How does a small protein grip a surface that is both oily and charged? This site, on a TetR-family regulatory protein from Bacillales, is built from helices whose leucines, isoleucines and aromatic rings are interspersed with lysines. Our two-helix minibinder must cover the hydrocarbon while accommodating the charges. Every structure and binding change here is a computational prediction, not an observation.

Target sequence: MLQEERKKELKKQIFFTSIKLFKEYGYDNVTVEKIASSCGIAKGTFFNYFPKKEHVLLYLGSSQNEYLQEVTQKYKDVKMKQRILFIFKELLFIYLENSDLLKLTLSETIRSALKDESRNIDLFKETMTTLIEEAKINKTINTRFDSKYNCLCSCRNLF

Starting binder: DDEDEEILEIMFALFRKFKRLIEEAIDEFEDDGRSPRGRQEAVVVRGFYDFLEDFYEEFAEIVRQ

Predicted structure:
């Protein structure tokens, strides 16, 4: 196993263990020492991957942004209104599953944006803006030609 | 129509939940109060809240057309 792959796997183990403990015991009741012992690592090893306990929440926020980006790229084979419906149904479901940590993740994301330690807010805004722009372009393309006999590119949703 | 109403209802529910989370975060930063850092954090949160309002209004307009 490459050294880089071993580091990535350990970071994921620390991340998932941390999230499990946060959900089980409450964020404030979980120390770095408890996380490290649960992973079978030294406390110093934790800090090699997450300089602070709060940085686990930033990593969670990044993972949520990656999922959001994936979800907003789905359903390109249906009409835009139906696509919007499916995307927001998926987002509502994820909100309900993660509601206990979302406030903490948001609070830490805001604090970190001021320190330039996270781009999570910017990435969220970019993803949502892209979805709006796709919706505007789709409407414009559909109205340029009589939709019943559209030959231009109904089979290609380019952008 | 019924599809448009369902879309708007789901969008409104999701944005209301996000706005509530953001409002709670605003309250926490304002309770930390008078520090220059707390005031800067409140500005960031307010900007994010305004973005979500603009986003909701834009998508609601698209759906209604």
């Amino acid at each position: 196993m490459l050294q880089e792959e071993r580091k990535k796997e350990l970071k994921k183990q620390i991340f998932f263990t941390s999230i499990k403990l946060f959900k089980e015991y409450g964020y404030d009741n979980v120390t770095v020492e408890k996380i490290a012992s649960s992973c079978g690592i030294a406390k110093g090893t934790f800090f090699n991957y997450f300089p602070k306990k709060e940085h686990v929440l930033l990593y969670l926020g990044s993972s949520q942004n990656e999922y959001l980006q994936e979800v907003t790229q789905k359903y390109k084979d249906v009409k835009m209104k139906q696509r919007i419906l499916f995307i927001f149904k998926e987002l509502l479901f994820i909100y309900l599953e993660n509601s206990d940590l979302l406030k903490l993740t948001l609070s830490e994301t805001i604090r970190s944006a001021l320190k330039d330690e996270s781009r999570n807010i910017d990435l969220f805004k970019e993803t949502m803006t892209t979805l709006i722009e796709e919706a505007k372009i789709n409407k414009t393309i559909n109205t340029r030609f009589d939709s019943k006999y559209n030959c231009l590119c109904s089979c290609r949703n380019l952008f | 129509d019924d599809e448009d109403e369902e879309i708007l209802e789901i969008m409104f529910a999701l944005f209301r939940k996000f706005k509530r989370l953001i409002e709670e975060a605003i309250d926490e930063f304002e309770d930390d109060g008078r520090s220059p850092r707390g005031r800067q954090e409140a500005v960031v949160v307010r900007g994010f809240y305004d973005f979500l309002e603009d986003f909701y209004e834009e998508f609601a307009e698209i759906v209604r057309q």

All mutations are in the binder. Each variant is built on and compared with the reference, the leading design at that point.

If we adopt I7F+I22M+R37E, is it worth keeping for binding? Prediction: no, binding declines. In the reference, Ile7 rests against the target's Lys81 and Leu85, Ile22 meets its Leu106, and Arg37 sits near its like-charged Lys115. Reversing that charge sounds helpful, but the variant has no reliable pose to show which mutation costs it.

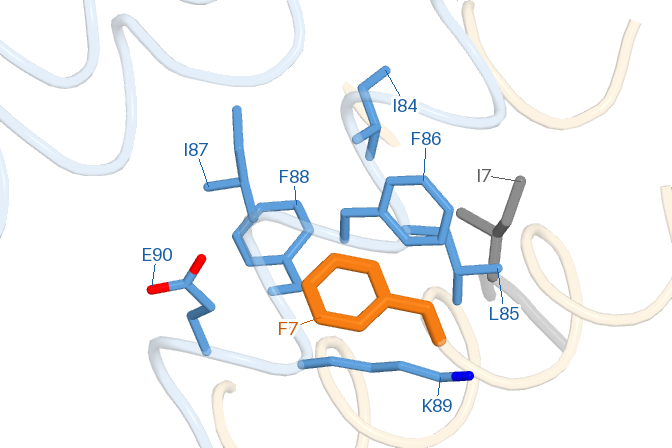
I7F near target Leu85, Phe88 and Lys89, with the variant laid onto the earlier pose; the old side chain is gray, the new one orange and the target's residues blue. Here and below, any dashes link polar atoms that lie close in one sampled model; the text follows the consensus of the predictions, so the two can differ.

E3N+D4M+E58W: good idea or bad idea? Prediction: bad idea, binding drops. Glu3 only grazes the target's Gln82, but Asp4 and Glu58 form salt bridges to its Lys81 and Lys136. Removing both acids may matter, though the new pose is too uncertain to tell.

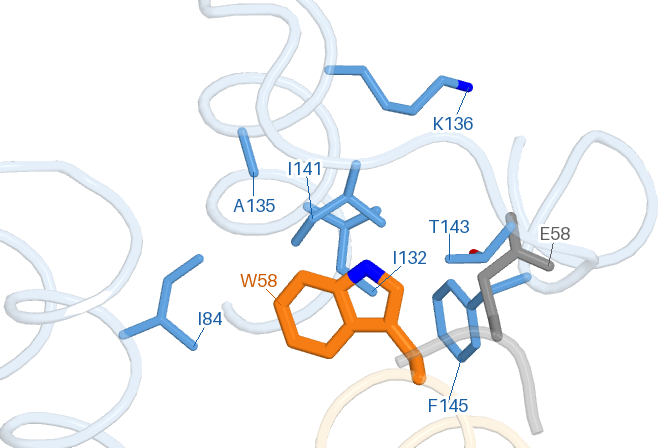
E58W with target Ile132, Ala135 and Lys136.

What does L21N+E41F do to affinity? Prediction: it lowers it. Leu21 nestles among the target's Tyr95, Leu102 and Lys103, while Glu41 lies along its Ile110 and Leu114. A polar amide may suit Leu21's niche poorly, but with paired mutations and no dependable pose, the cause stays open.

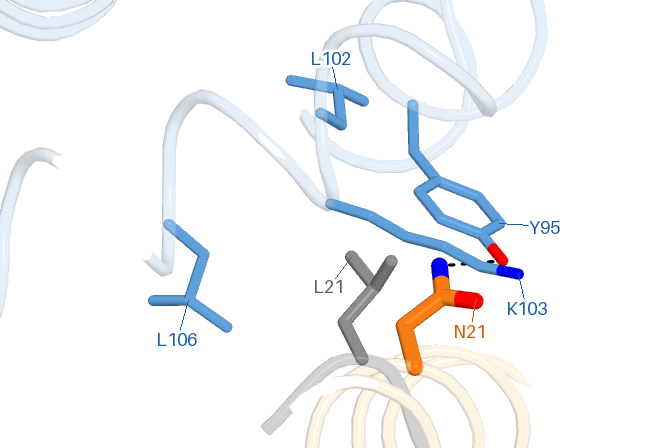
L21N with target Tyr95, Leu102, Lys103 and Leu106.

If we swap in F59D, does the binder hold on any differently? Prediction: yes, it loses hold by a large margin. Phe59 sits in a hydrophobic cluster of target Ile84, Phe88, Leu131 and Ile132. The variant cannot be placed with confidence, but aspartate would plausibly leave a cavity and bury an unpaired charge.

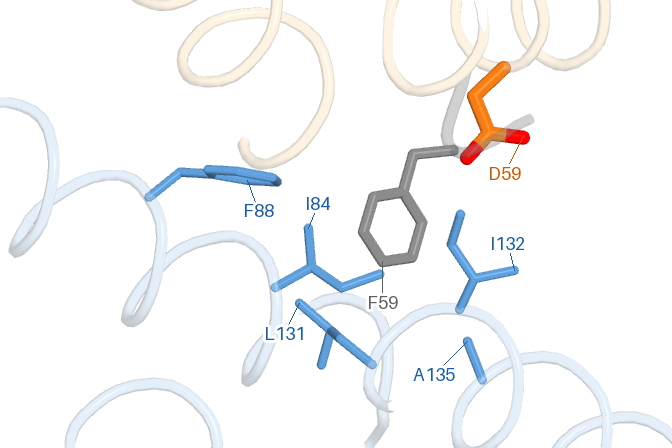
F59D, laid onto the earlier pose, with target Ile84, Phe88, Leu131 and Ile132.

Would E24L+F29A+R37D be worth keeping? Prediction: not especially, binding barely changes. Position 24 lets go of the target's Lys103, and position 29 of its Ser107 and Ile110. Asp37 merely brushes target Leu114, without the old repulsion from Lys115. Losses and relief may cancel, or each may be minor. The reference stays.

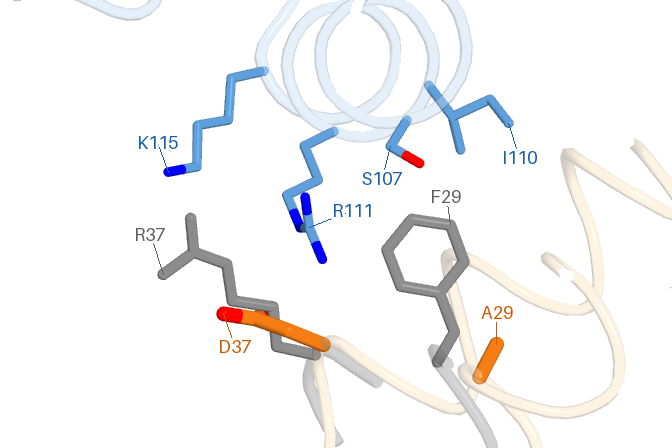
F29A and R37D with target Ser107, Ile110, Arg111 and Lys115.

Is I22M+F29Q+E58Y a good idea or a bad one? Prediction: a bad one, binding drops. It alters the side chains facing the target's Leu106 and Ile110 and removes the acid paired with its Lys136. No trustworthy pose emerges, so we cannot separate these effects.

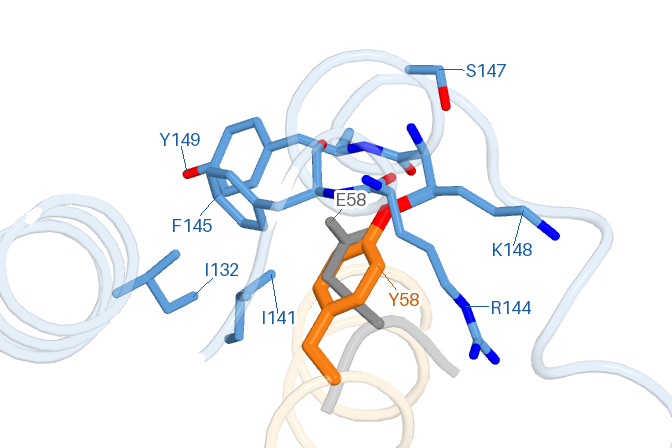
E58Y with target Ile132, Ile141 and Phe145.

What does F55K do to the binder's affinity? Prediction: it raises it. Phe55 lies against the target's Phe88, Met128 and Ile132, whereas Lys55 only skims Thr129 and Ile132. Nearby, the binder's Phe59 gains target Met128 and its Val63 gains target Ile84. Perhaps a flexible chain lets the helix settle where a rigid ring crowds it. This variant becomes the reference.

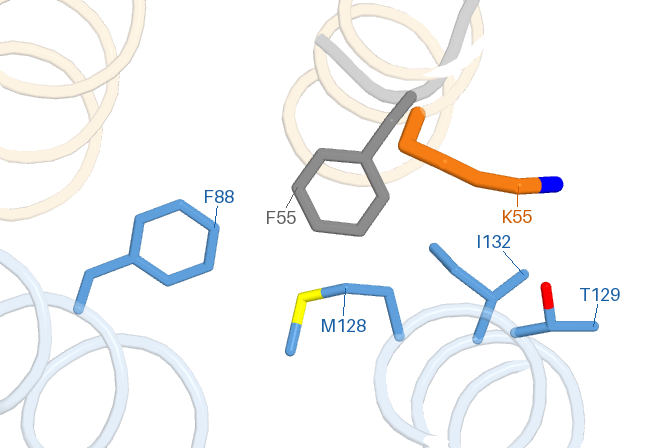
F55K with target Phe88, Met128, Thr129 and Ile132.

With F51D, does the binder hold on any differently? Prediction: yes, it loses hold. Phe51 covers the target's Lys125 and Met128; Asp51 forms a salt bridge with Lys125 but leaves Met128. The ion pair apparently cannot repay the loss of the ring's nonpolar surface.

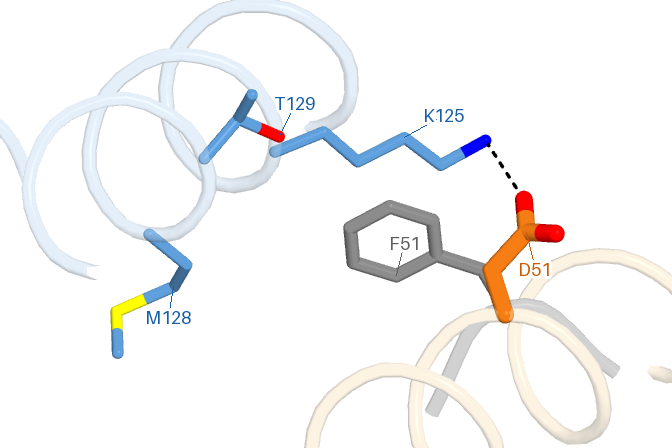
F51D with target Lys125, Met128 and Thr129.

If we adopt L14F+F18L+F29Y, is it worth keeping? Prediction: yes, binding improves. Phe14 retains the leucine's target partners, Phe88, Leu91 and Leu92, and adds Tyr95. Leu18 keeps target Tyr95 and reaches Phe124, while Tyr29 keeps Arg111 but gives up Ser107 and Ile110. The helix may fit the hydrophobic surface better, though no single mutation can claim the credit. We carry the whole set forward.

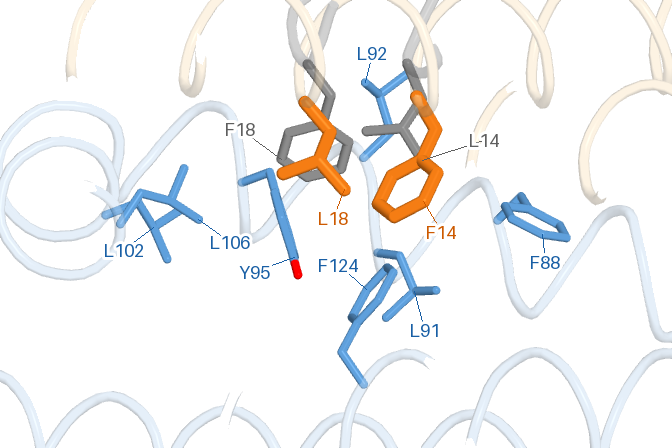
L14F and F18L with target Phe88, Leu91, Leu92, Tyr95 and Phe124.

F51Y+K55M: good idea or bad idea? Prediction: neither, binding holds steady. Tyr51 stays against the target's Phe124 and Lys125, and hydrogen-bonds to Thr129 and the Lys125 backbone. It leaves target Met128, which Met55 picks up alongside Ile132. The new bonds may simply replace bonds to water. The reference is unchanged.

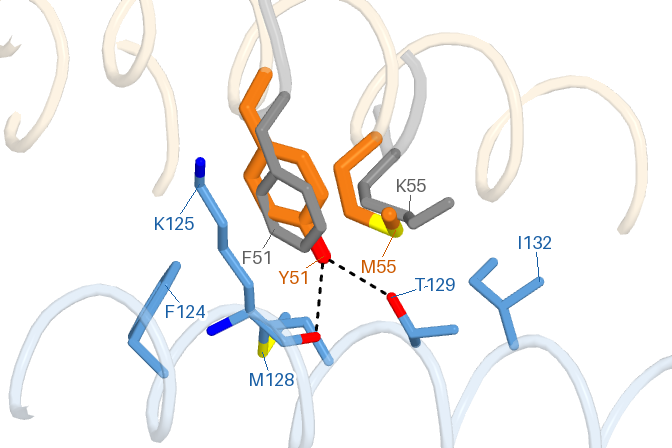
F51Y and K55M with target Phe124, Lys125, Met128, Thr129 and Ile132.

What does E58Q do to affinity? Prediction: nothing meaningful. Gln58 still leans on the target's Ile132, trades the Lys136 salt bridge for a hydrogen bond, and escapes repulsion from target Glu133. The charge seems dispensable when a polar contact remains. We keep Glu58.

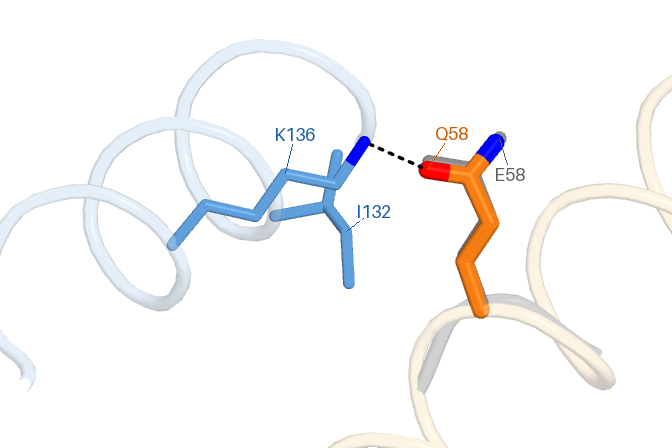
E58Q with target Ile132 and Lys136.

If we swap in E3D+L21F+I62V, does the grip change? Prediction: not really. Asp3 loses a faint touch on the target's Gln82. Position 21 moves from target Ser99 and Leu102 to Lys103, and position 62 keeps Ala135 while exchanging Ile132 for Lys136 and Lys139. These conservative swaps appear to shuffle contacts without net profit, and none is carried forward.

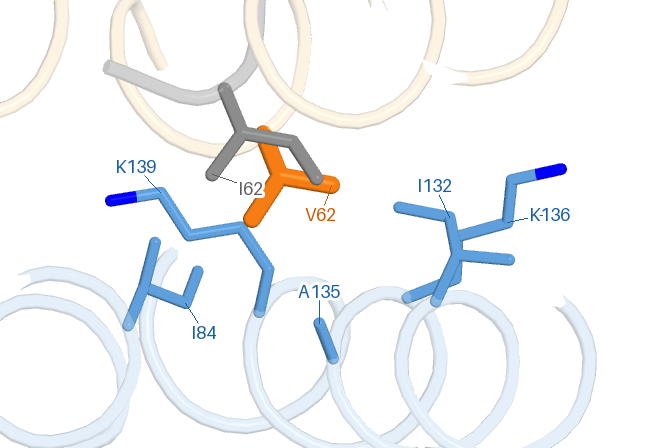
I62V with target Ile132, Ala135, Lys136 and Lys139.

Would Y29F be worth keeping? Prediction: not especially, binding barely changes. Either ring lies against the target's Arg111, and phenylalanine also reaches Ile110. The hydroxyl seems to matter little in this design, and Tyr29 stays.

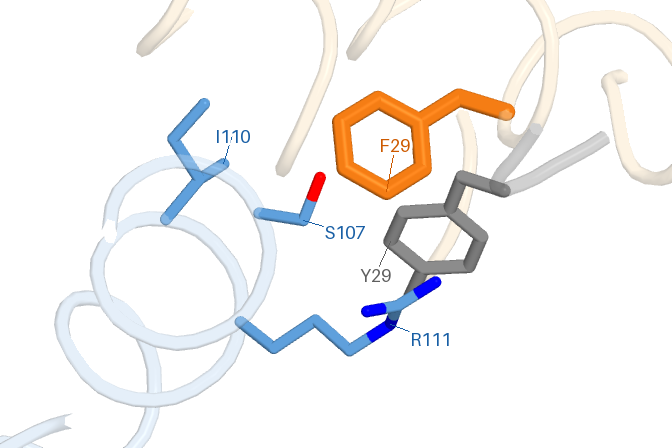
Y29F, with the old binder laid onto the new pose, beside target Ser107, Ile110 and Arg111.

Is F14A a good idea or a bad one? Prediction: neither, binding holds steady. Alanine keeps the target's Leu92 but gives up Phe88, Leu91 and Tyr95. The binder's Phe59 and Val63 pick up target Met128 and Ile84, which may compensate, but the contacts do not fully explain this tolerance. Phe14 remains, though its ring looks optional.

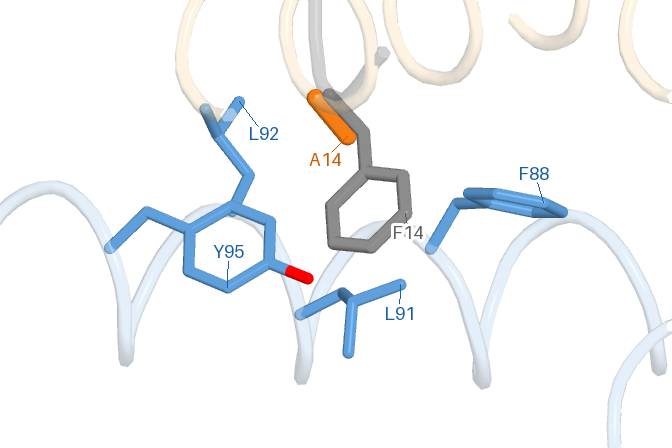
F14A with target Phe88, Leu91, Leu92 and Tyr95.

What does Q65N do to affinity? Prediction: nothing meaningful. Gln65, at the binder's tip, has a backbone-mediated hydrogen bond with the target's Lys139, which Asn65 scarcely reaches. An exposed terminal bond is probably worth little, and the reference stands.

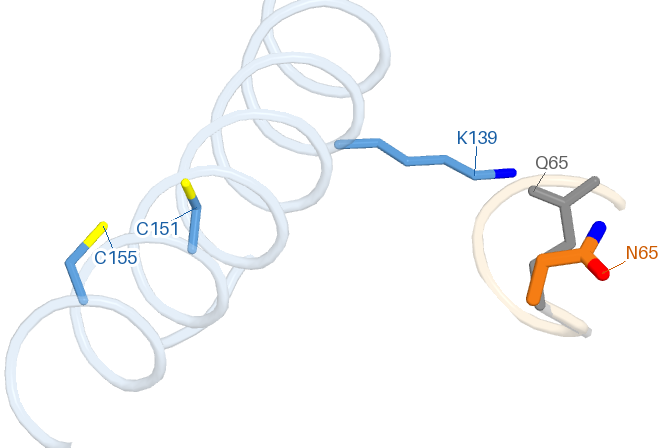
Q65N with target Lys139.

With I7T+A25L, does the binder hold on any differently? Prediction: yes, it holds on better. Thr7 keeps the target's Leu85 but releases Lys81. Leu25 meets the same target residues as alanine, Lys103, Leu106 and Ser107, and may fill that space more completely. The binder's Tyr29 gains a hydrogen bond to target Ser107, and its Lys17 a backbone-mediated one with target Tyr95. Either mutation could be responsible, and both are kept.

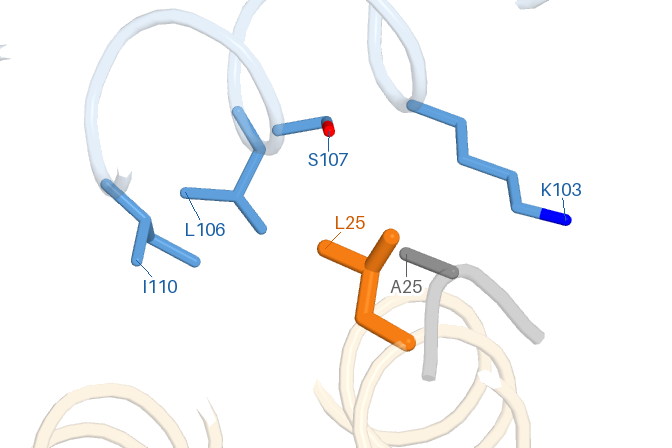
A25L, with the old binder laid onto the new pose, beside target Lys103, Leu106, Ser107 and Ile110.

This variant is the best overall, carrying I7T+L14F+F18L+A25L+F29Y+F55K. It is predicted to bind far better than the start, with a confidently modelled interface.

Final binder: DDEDEETLEIMFAFFRKLKRLIEELIDEYEDDGRSPRGRQEAVVVRGFYDFLEDKYEEFAEIVRQ

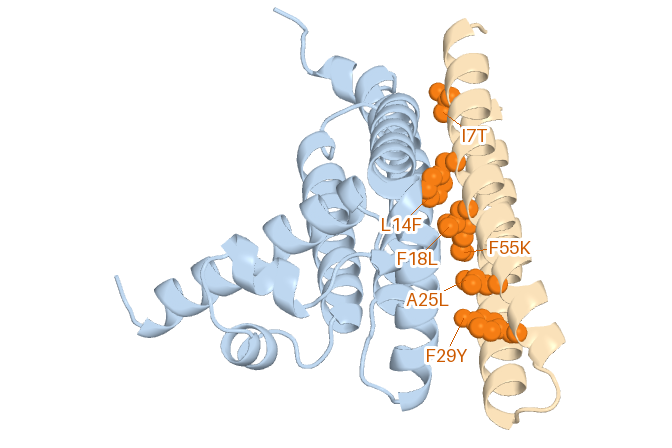
The whole final complex, with the target pale blue, the binder pale orange and the side chains that differ from the start as orange spheres.

So what does this target want? The predictions favor hydrophobic cover, most clearly from Phe59 against target Ile84, Phe88, Met128, Leu131 and Ile132, and from an aromatic ring at binder position 51 beside target Lys125. The binder's Ile10, Met11 and Phe14 extend that cover around target Phe88, while its Leu21, Leu25 and Phe48 cover the region around target Leu102, Leu106 and Phe124, although Leu25 is tested only together with Thr7.

At the edges, the modelled binder pairs Asp4, Glu6, Glu24, Glu28 and Glu58 with target lysines, though glutamine serves as well at 58. Positions 14, 29 and 65 allow some latitude, and position 55 favors flexible lysine over phenylalanine. Above all, the predictions argue against aspartate at 59 or 51, even where a target lysine offers it a salt bridge.